Designing an antibody Fv against a Leptonema lipoprotein

A phenylalanine set in a helix, with two methionines nearby, is the most distinctive residue of this site. The target is a putative lipoprotein from Leptonema, and the binder is an antibody Fv.

Target sequence: MARILVLAILTLLFTACHDPVEQKCLKICDKVVQCAASDQGAELQTRVRISCMDGCTIHQADILECYNENMECETLGKCMFNAIMSQY

Starting design: VH: QVQLVESGGGLIQPGGSLRLSCAVSGFTVEYYDMTWVRQAPGKGLEWVSVIGLTGDTYYADSVVGRFTISRDNSKNTLYLQMNSLRAEDTAVYYCASTAFVFILGGLLAYWGQGTLVTVSS VL: DIQMTQSPSTLSASVGDRVTITCRASQSIGSKLAWYQQKPGKAPKLLIYDASSLVSGVPSRFSGSGSGTEFTLTISSLQPDDFATYYCQQYYSGPSLTFGQGTKVDIK

In silico complex, binder last:
Amino acid sequence: MARILVLAILTLLFTACHDPVEQKCLKICDKVVQCAASDQGAELQTRVRISCMDGCTIHQADILECYNENMECETLGKCMFNAIMSQY
Amino acid sequence: QVQLVESGGGLIQPGGSLRLSCAVSGFTVEYYDMTWVRQAPGKGLEWVSVIGLTGDTYYADSVVGRFTISRDNSKNTLYLQMNSLRAEDTAVYYCASTAFVFILGGLLAYWGQGTLVTVSS
Amino acid sequence: DIQMTQSPSTLSASVGDRVTITCRASQSIGSKLAWYQQKPGKAPKLLIYDASSLVSGVPSRFSGSGSGTEFTLTISSLQPDDFATYYCQQYYSGPSLTFGQGTKVDIK
């Protein structure tokens, strides 16, 4: 269990360090979790992060056209939704 | 590209059973709330069921006890098992989803084309 | 459940007309209201969310307004492509989602 988790974490860190799209989405999705699930348990926070990463990595270029790290949570939600829908 | 494709509809007699499938590509079913919405011929939209990202399931009063929503994450597919079918269950059944659970909870951004279920003697 | 009531059920209008559709919630839903357009034989299409926010690619002649219990969809200058049925939907309180009964817009 712990050995498998450590190997998986190290593999993800190597991939993340060499992928600028993933790095930007990790920061965006940290804020999404903070907006959506900061008062929730770790399982729900993890699932929200994974859901955010799934959408963000596909639509990152459009999200970055409106994204600002100081955005209010509601404005962030609209930014990400509009970016995702612009390709639909 | 996101795509939702329903299948499994058809003609069935009252009391019969059908299982609808919704094959999903472009996102991972496990990480989103997945919803069934139906529309009887010439009528409006009626929410039927949702399965949340934590696996919790919820149903409209009109179908509770008869319908079961489920998913197979390995096949990226949503299901609706419909038992004890009645004439009033005749409808086009749509699967639908939102892009993000937190911000878009309850918004149905992605829709399939629908599959027709006809319950008739 | 939160009941959603649309009016009118059907309306007829000419190209160029301003069209207004009203949606009422049985209790306050804040701004958590969506509008969908559905053309015959097609799945619904999300037009507006959060009462007034247009989905990307939706023509600017569509607008939404309202909060609390009263909401309005406006088409400022009706076009032939706008022949459709329109549904409001609350997403304030889950897990159940409730739709209005629909408003059919017939174009003369």

All structures and binding outcomes here are computed, not measured. Binder residues carry H: for the heavy chain or L: for the light chain, and target residues have no prefix. Numbering runs sequentially along each chain. Each step modifies the template, meaning the best design so far.

Step 1. H:phenylalanine 27 to lysine in CDR-H1 comes with L:tyrosine 49 to glutamine in the framework. The predicted outcome is a loss of affinity. Two aromatic rings give way to polar side chains, but neither the start nor the variant can be placed reliably on the target, so no contact explains the loss.

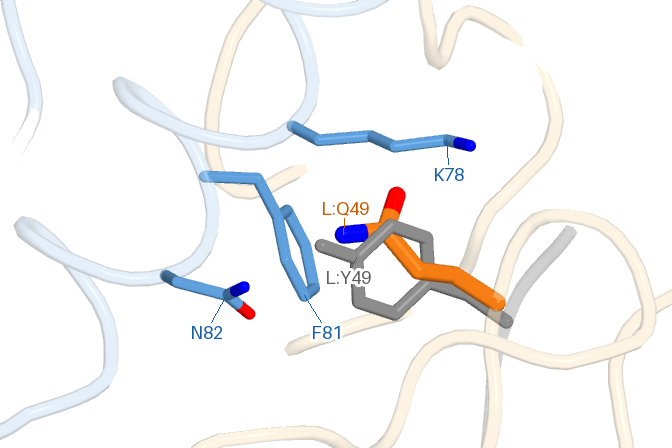
L:tyrosine 49 to glutamine, with the old side chain gray, the new one orange, and the target's Lys78, Phe81 and Asn82 blue. In every panel, a dashed line is a polar contact in that particular model; some don't hold up in repeat predictions, and the text doesn't count them.

Step 2. The short version for H:phenylalanine 100 to methionine and H:tyrosine 110 to arginine in CDR-H3, with L:tyrosine 49 to leucine: likely worse binding. Again aromatic rings are removed, and again there is no dependable geometry to interpret. The starting design remains the template.

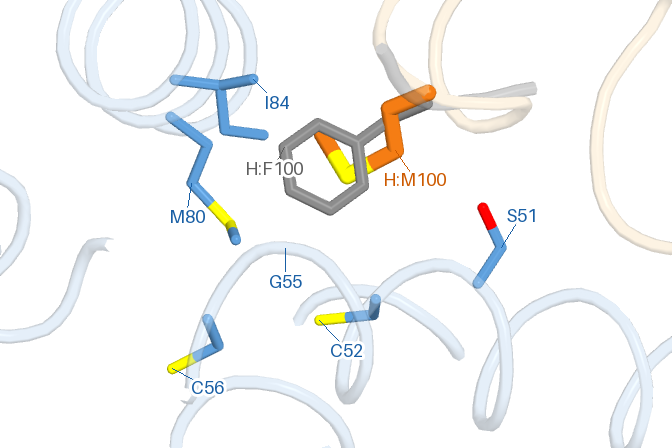
H:phenylalanine 100 to methionine, shown with Cys52, Gly55, Met80 and Ile84.

Step 3. H:threonine 54 to aspartate in CDR-H2 is worth a look, because it is predicted to improve binding. The Fv now settles into a defined position. H:Asp54 only grazes Leu44, so its own contacts do not explain the gain. This variant becomes the template.

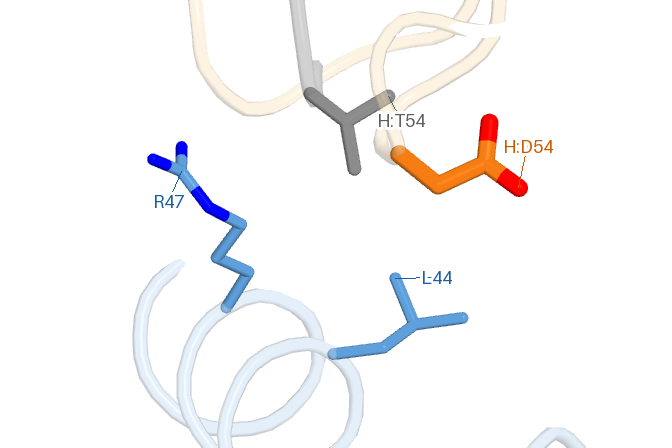
H:threonine 54 to aspartate, shown with Leu44 and Arg47.

Step 4. Consider H:aspartate 54 to tyrosine, with H:isoleucine 103 to valine and H:leucine 104 to tryptophan in CDR-H3. Relative to the template, predicted affinity is lowered. In the template, H:Ile103 and H:Leu104 both rest on Gly77, and H:Leu104 also meets Phe81. The variant has no clear placement. Glycine leaves a shallow hollow on a helix, and resizing the residues over it may spoil the fit, though the loss of H:Asp54 could also be responsible.

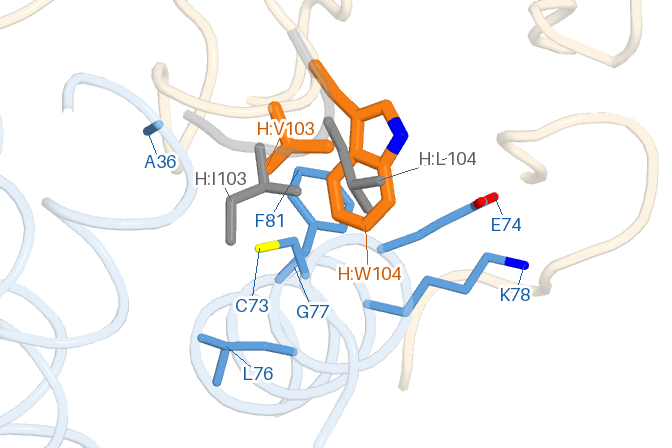
H:leucine 104 to tryptophan and H:isoleucine 103 to valine, shown with Leu76, Gly77, Lys78 and Phe81.

Step 5. With H:isoleucine 103 to serine and, in CDR-L2, L:serine 53 to lysine, the interface is likely far worse than the template's. Before, H:Ile103 covers Gly77 and L:Ser53 brushes Lys78; afterwards the binding position is uncertain. Serine offers little nonpolar surface and the new lysine may repel Lys78, so either replacement could contribute.

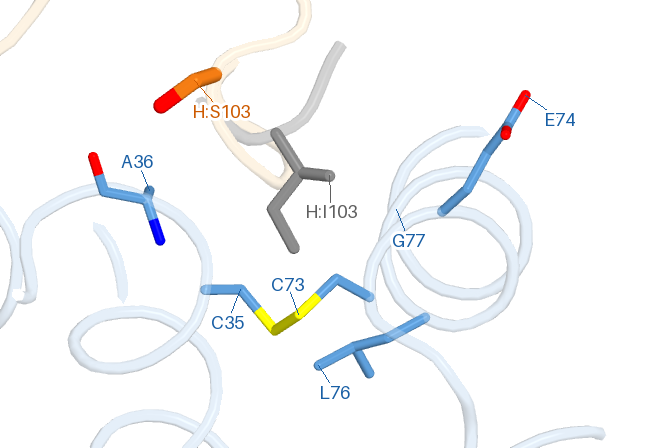
H:isoleucine 103 to serine, laid onto the template's pose, with Cys35, Leu76 and Gly77.

Step 6. H:glutamate 30 to serine and H:tyrosine 31 to aspartate in CDR-H1 come with H:isoleucine 103 to arginine. The predicted outcome is a loss of affinity. In the template, H:Glu30 forms a salt bridge with Arg47, while H:Tyr31 lies against Arg47, Ile50 and Ser51 and hydrogen-bonds to Ser51 through its backbone. The variant cannot be positioned with confidence. Plausibly it suffers from giving up the bridge and ring while putting a charge over Gly77.

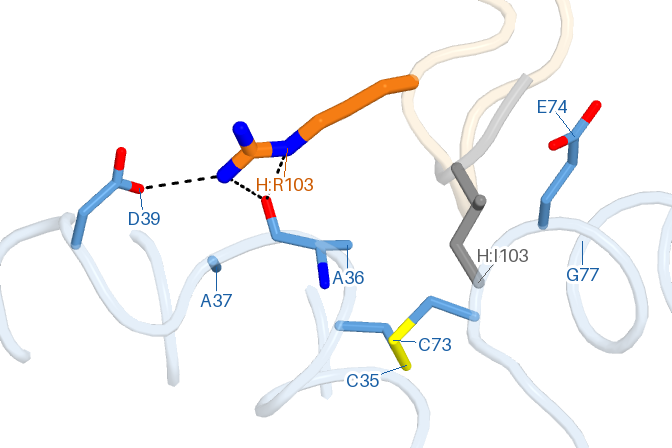
H:isoleucine 103 to arginine, shown with Cys35, Asp39, Glu74 and Gly77.

Step 7. The short version for H:tyrosine 32 to histidine in CDR-H1: likely better binding. The tyrosine hydrogen-bonds to the target's Asp54, whereas the histidine packs against it. Nearby, H:Glu30 loses its packing with Arg47. The smaller ring may sit more comfortably beside the carboxylate, although the contacts alone do not establish this. H:His32 is carried forward.

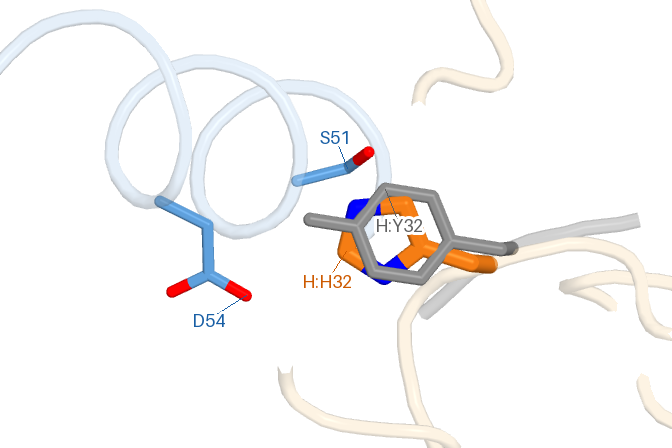
H:tyrosine 32 to histidine, shown with the target's Ser51 and Asp54.

Step 8. L:tyrosine 49 to phenylalanine deserves a look, because it is predicted to impair binding. Both rings lie against Lys78 and Phe81, but phenylalanine merely touches Asn82, where tyrosine makes a hydrogen bond. H:His32 gains contact with Ser51 and L:Ser56 gains a backbone hydrogen bond to Asn82, apparently without compensating. Since only the hydroxyl is removed, its bond probably matters.

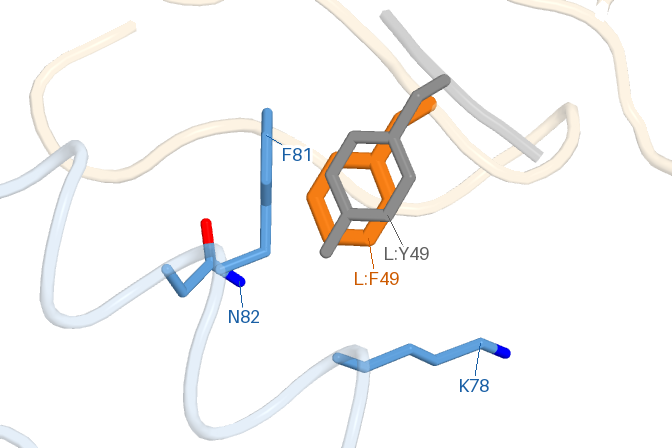
L:tyrosine 49 to phenylalanine, shown with Lys78, Phe81 and Asn82.

Step 9. Consider H:threonine 28 to asparagine and H:tyrosine 31 to leucine in CDR-H1, with L:tyrosine 49 to tryptophan. Modelled affinity falls below the template's. H:Asn28 loses threonine's faint touch on Asp54, H:Leu31 no longer reaches Ile50, and L:Trp49 keeps the packing but not the bond to Asn82. Elsewhere, H:Leu53 leaves Arg47 and Val48, and L:Ser56 loses its bond to the Asn82 backbone. The cost may be spread over both chains.

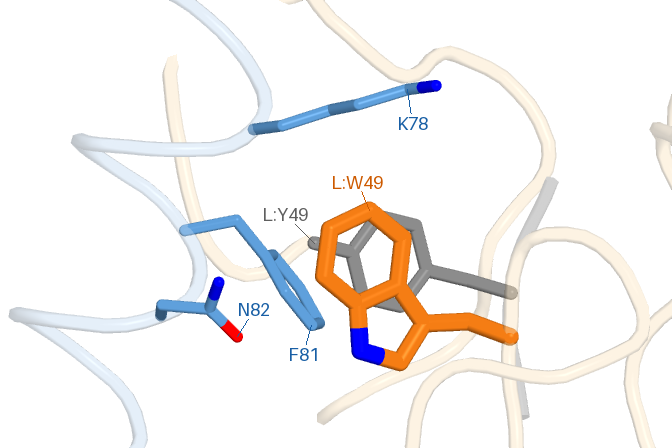
L:tyrosine 49 to tryptophan, shown with Lys78, Phe81 and Asn82.

Step 10. With H:leucine 53 to isoleucine in CDR-H2 and H:phenylalanine 102 to histidine in CDR-H3, the interface is likely better than the template's. H:Ile53 meets Leu44, Arg47 and Val48, just as leucine does. H:His102 gives up phenylalanine's contact with Val32 and only skims Ala36. These contacts offer no clear reason for the gain. Both replacements enter the template.

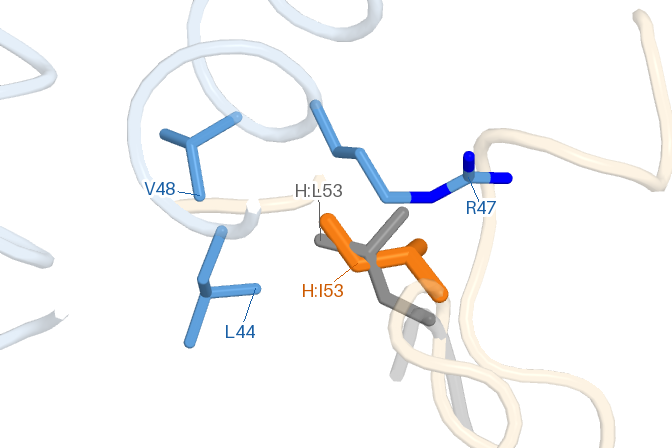
H:leucine 53 to isoleucine, shown with Leu44, Arg47 and Val48.

Step 11. H:valine 101 to proline comes with H:isoleucine 103 to phenylalanine, both in CDR-H3. The predicted outcome is a loss of affinity. Proline keeps Ser51 and adds Val48, while phenylalanine adds Val32 and Ala36 to isoleucine's Cys35, Leu76 and Gly77. However, H:Leu104 leaves Gly77, and L:Lys32 loses a salt bridge with Glu74. Proline may constrain the loop unfavorably, so wider contact need not mean a better fit.

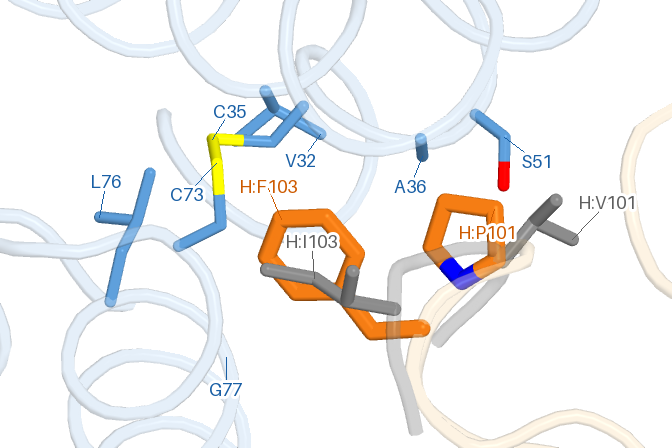
H:isoleucine 103 to phenylalanine and H:valine 101 to proline, shown with Val32, Cys35, Ser51 and Gly77.

Step 12. The short version for H:phenylalanine 100 to leucine, H:histidine 102 to glycine and H:isoleucine 103 to phenylalanine: likely better binding. H:Leu100 keeps Met80 but trades Cys52, Gly55 and Ile84 for Gly77 and Phe81. H:Gly102 stays at the fringe by Ala36, and H:Phe103 spans Val32, Cys35, Cys73, Leu76 and Gly77. H:Leu104 and L:Lys32 lose the same contacts as in step 11, which casts suspicion on the proline there without proving the case. All three replacements are kept.

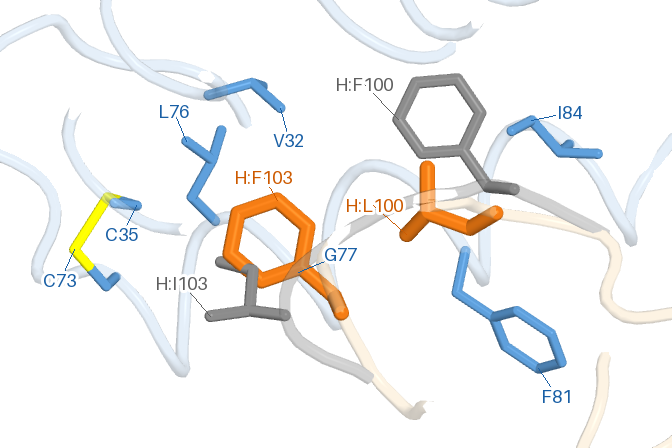
H:isoleucine 103 to phenylalanine and H:phenylalanine 100 to leucine, shown with Val32, Leu76, Gly77 and Phe81.

Step 13. L:tyrosine 49 to valine is worth a look, because it is predicted to impair binding severely. Valine still touches Phe81 but loses both Lys78 and the hydrogen bond to Asn82, and H:Leu100 also parts from Phe81. The loss is larger than with phenylalanine, suggesting that the ring's reach matters as well as its hydroxyl.

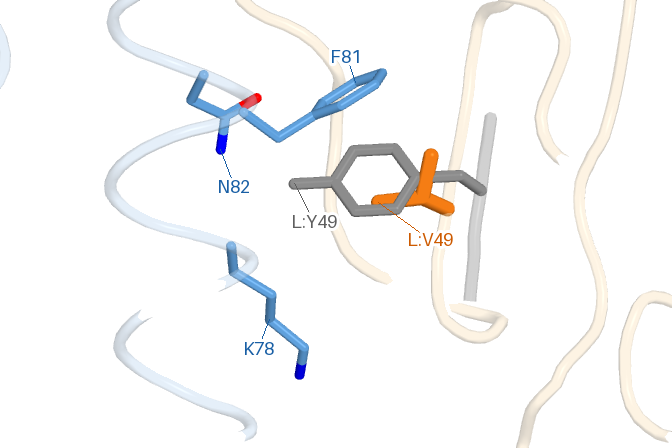
L:tyrosine 49 to valine, shown with Lys78, Phe81 and Asn82.

Step 14. Consider H:leucine 104 to phenylalanine, with L:serine 93 to aspartate in CDR-L3. Relative to the template, predicted affinity is raised. Leucine meets only Phe81, whereas the ring covers Gly77, Lys78 and Phe81. H:Leu100 gains Ile84, H:Tyr110 gains Met85 and L:Ser53 hydrogen-bonds to Lys78, although H:Phe103 loses Cys73. Neither L:Ser93 nor L:Asp93 holds a lasting contact, so the ring is the likelier cause, but it is not tested alone. Both replacements are carried forward.

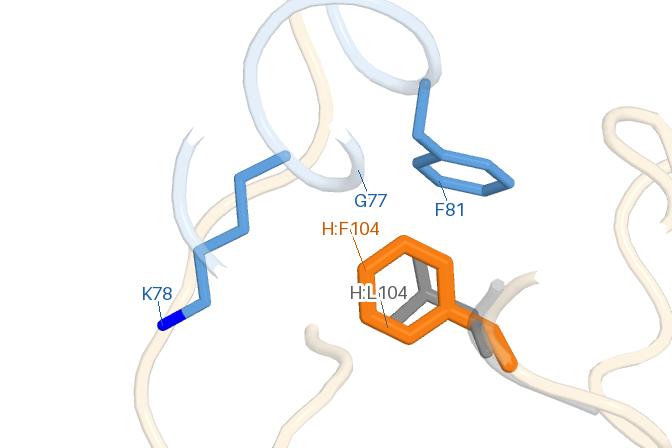
H:leucine 104 to phenylalanine, shown with Gly77, Lys78 and Phe81.

Step 15. With H:leucine 100 to valine and, in CDR-L2, L:valine 55 to phenylalanine, the interface is likely far worse than the template's. The shorter H:Val100 keeps Met80 and Ile84 but loses Gly77 and Phe81, while L:Phe55 reaches Phe81 as well as Met85. H:Ala99 shifts from Phe81 to Met85, H:Val2 leaves Tyr88, and L:Ser56 loses its bond to the Asn82 backbone. The pair may open a gap on one side of Phe81 and crowd another.

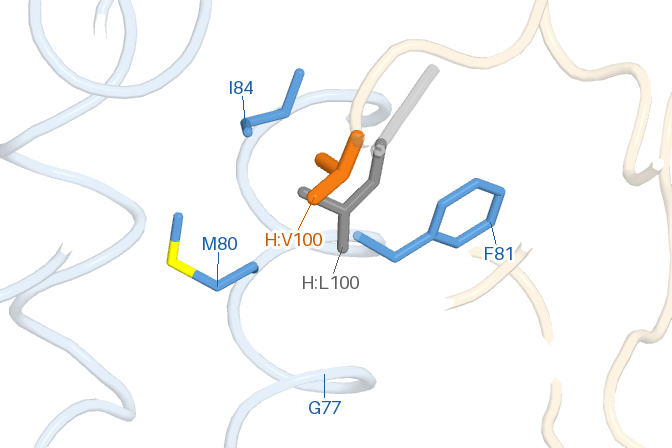
H:leucine 100 to valine, shown with Gly77, Met80, Phe81 and Ile84.

Step 16. H:leucine 107 to glutamine comes with H:alanine 109 to lysine, both in CDR-H3. The predicted outcome is a large loss of affinity. Both original residues press on Phe81, and H:Ala109 also on Met85, whereas the variant finds no settled position. Burying polar or charged groups against these nonpolar side chains is probably costly.

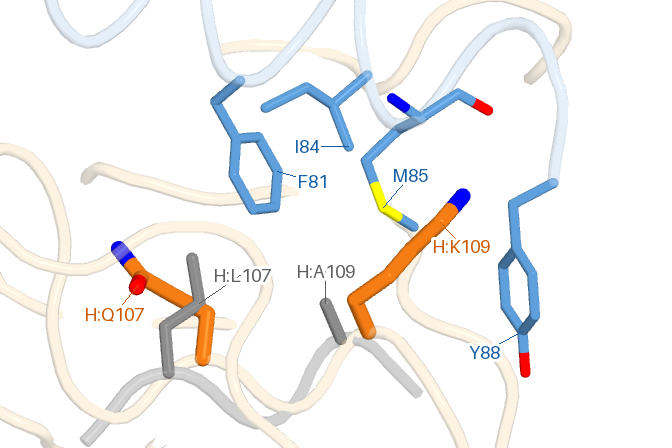
H:alanine 109 to lysine and H:leucine 107 to glutamine, laid onto the template's pose, with Phe81, Ile84, Met85 and Tyr88.

Step 17. The short version for H:phenylalanine 103 to leucine, H:leucine 107 to glutamate and H:alanine 109 to valine: likely much worse binding. The template's packing around Gly77, Phe81 and Met85 gives way to an uncertain placement. A charge beside Phe81 is a plausible cause, echoing step 16, but the lost ring and the bulkier H:Val109 may share the blame.

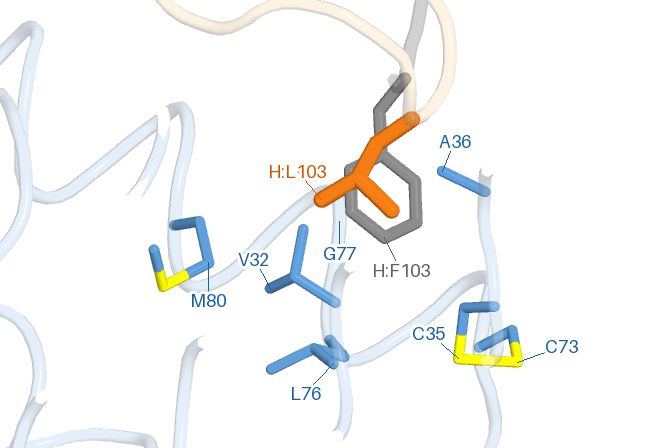
H:phenylalanine 103 to leucine, shown with Val32, Cys35, Leu76 and Gly77.

Step 18. H:phenylalanine 103 to isoleucine deserves a look, because it is predicted to weaken binding. The ring reaches Val32, Cys35, Leu76 and Gly77, while isoleucine retains only Gly77, and H:Leu100 loses Ile84. This reversal isolates the position: in this template phenylalanine is favored, probably because it bridges two helical stretches of the target.

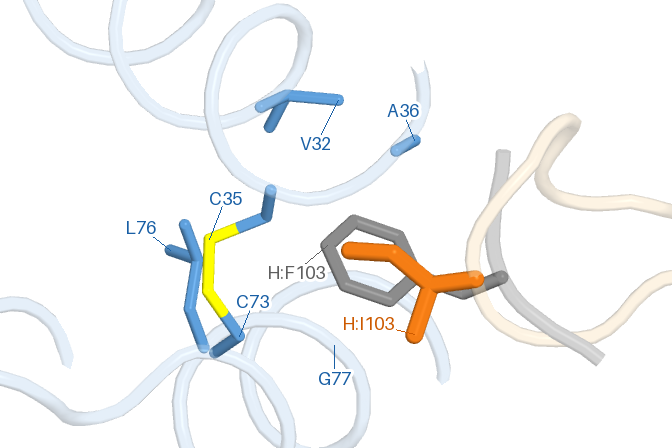
H:phenylalanine 103 to isoleucine, shown with Val32, Cys35, Leu76 and Gly77.

The best design overall comes from step 14. Its interface is modelled with confidence, and it is predicted to bind far better than the start. It carries H:His32, H:Ile53, H:Asp54, H:Leu100, H:Gly102, H:Phe103, H:Phe104 and L:Asp93.

Final design: VH: QVQLVESGGGLIQPGGSLRLSCAVSGFTVEYHDMTWVRQAPGKGLEWVSVIGIDGDTYYADSVVGRFTISRDNSKNTLYLQMNSLRAEDTAVYYCASTALVGFFGGLLAYWGQGTLVTVSS VL: DIQMTQSPSTLSASVGDRVTITCRASQSIGSKLAWYQQKPGKAPKLLIYDASSLVSGVPSRFSGSGSGTEFTLTISSLQPDDFATYYCQQYYDGPSLTFGQGTKVDIK

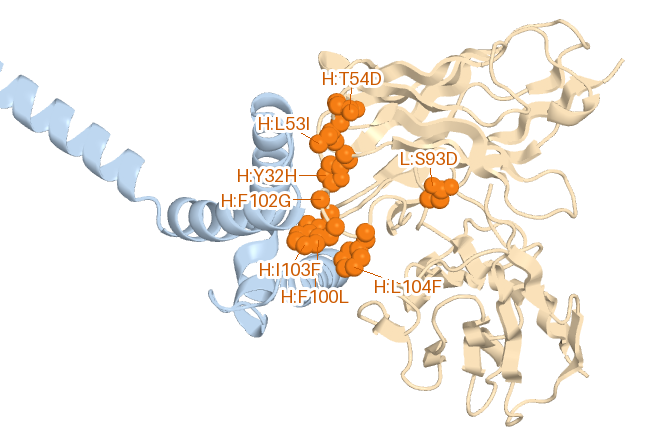
The whole final complex, with the target pale blue, the binder pale orange, and side chains that differ from the start as orange spheres.

What does this target want from a binder? The predictions favor a nonpolar enclosure around Phe81, built from H:Ala99, H:Leu100, H:Phe104, H:Leu107, H:Ala109 and L:Leu46. Beside it they favor the aromatic H:Phe103, reaching from Gly77 to Val32 and Cys35. L:Tyr49 appears to need both its ring, against Lys78 and Phe81, and its hydroxyl, bonded to Asn82.

Around this core, the favored design pairs acids with the target's bases, H:Glu30 with Arg47 and L:Asp50 with Lys78, and adds hydrogen bonds from L:Ser53 and L:Ser56. H:Tyr31 and H:Ile53 cover the helix bearing Arg47, while H:Tyr110 and L:Val55 cover Met85.

The predictions argue most directly against replacing L:Tyr49 or shrinking H:Phe103. With less certainty, because the replacements come in groups, they also disfavor proline in place of H:Val101, a shortened H:Leu100 alongside an enlarged L:Val55, and polar or charged side chains where CDR-H3 covers Gly77 and Phe81.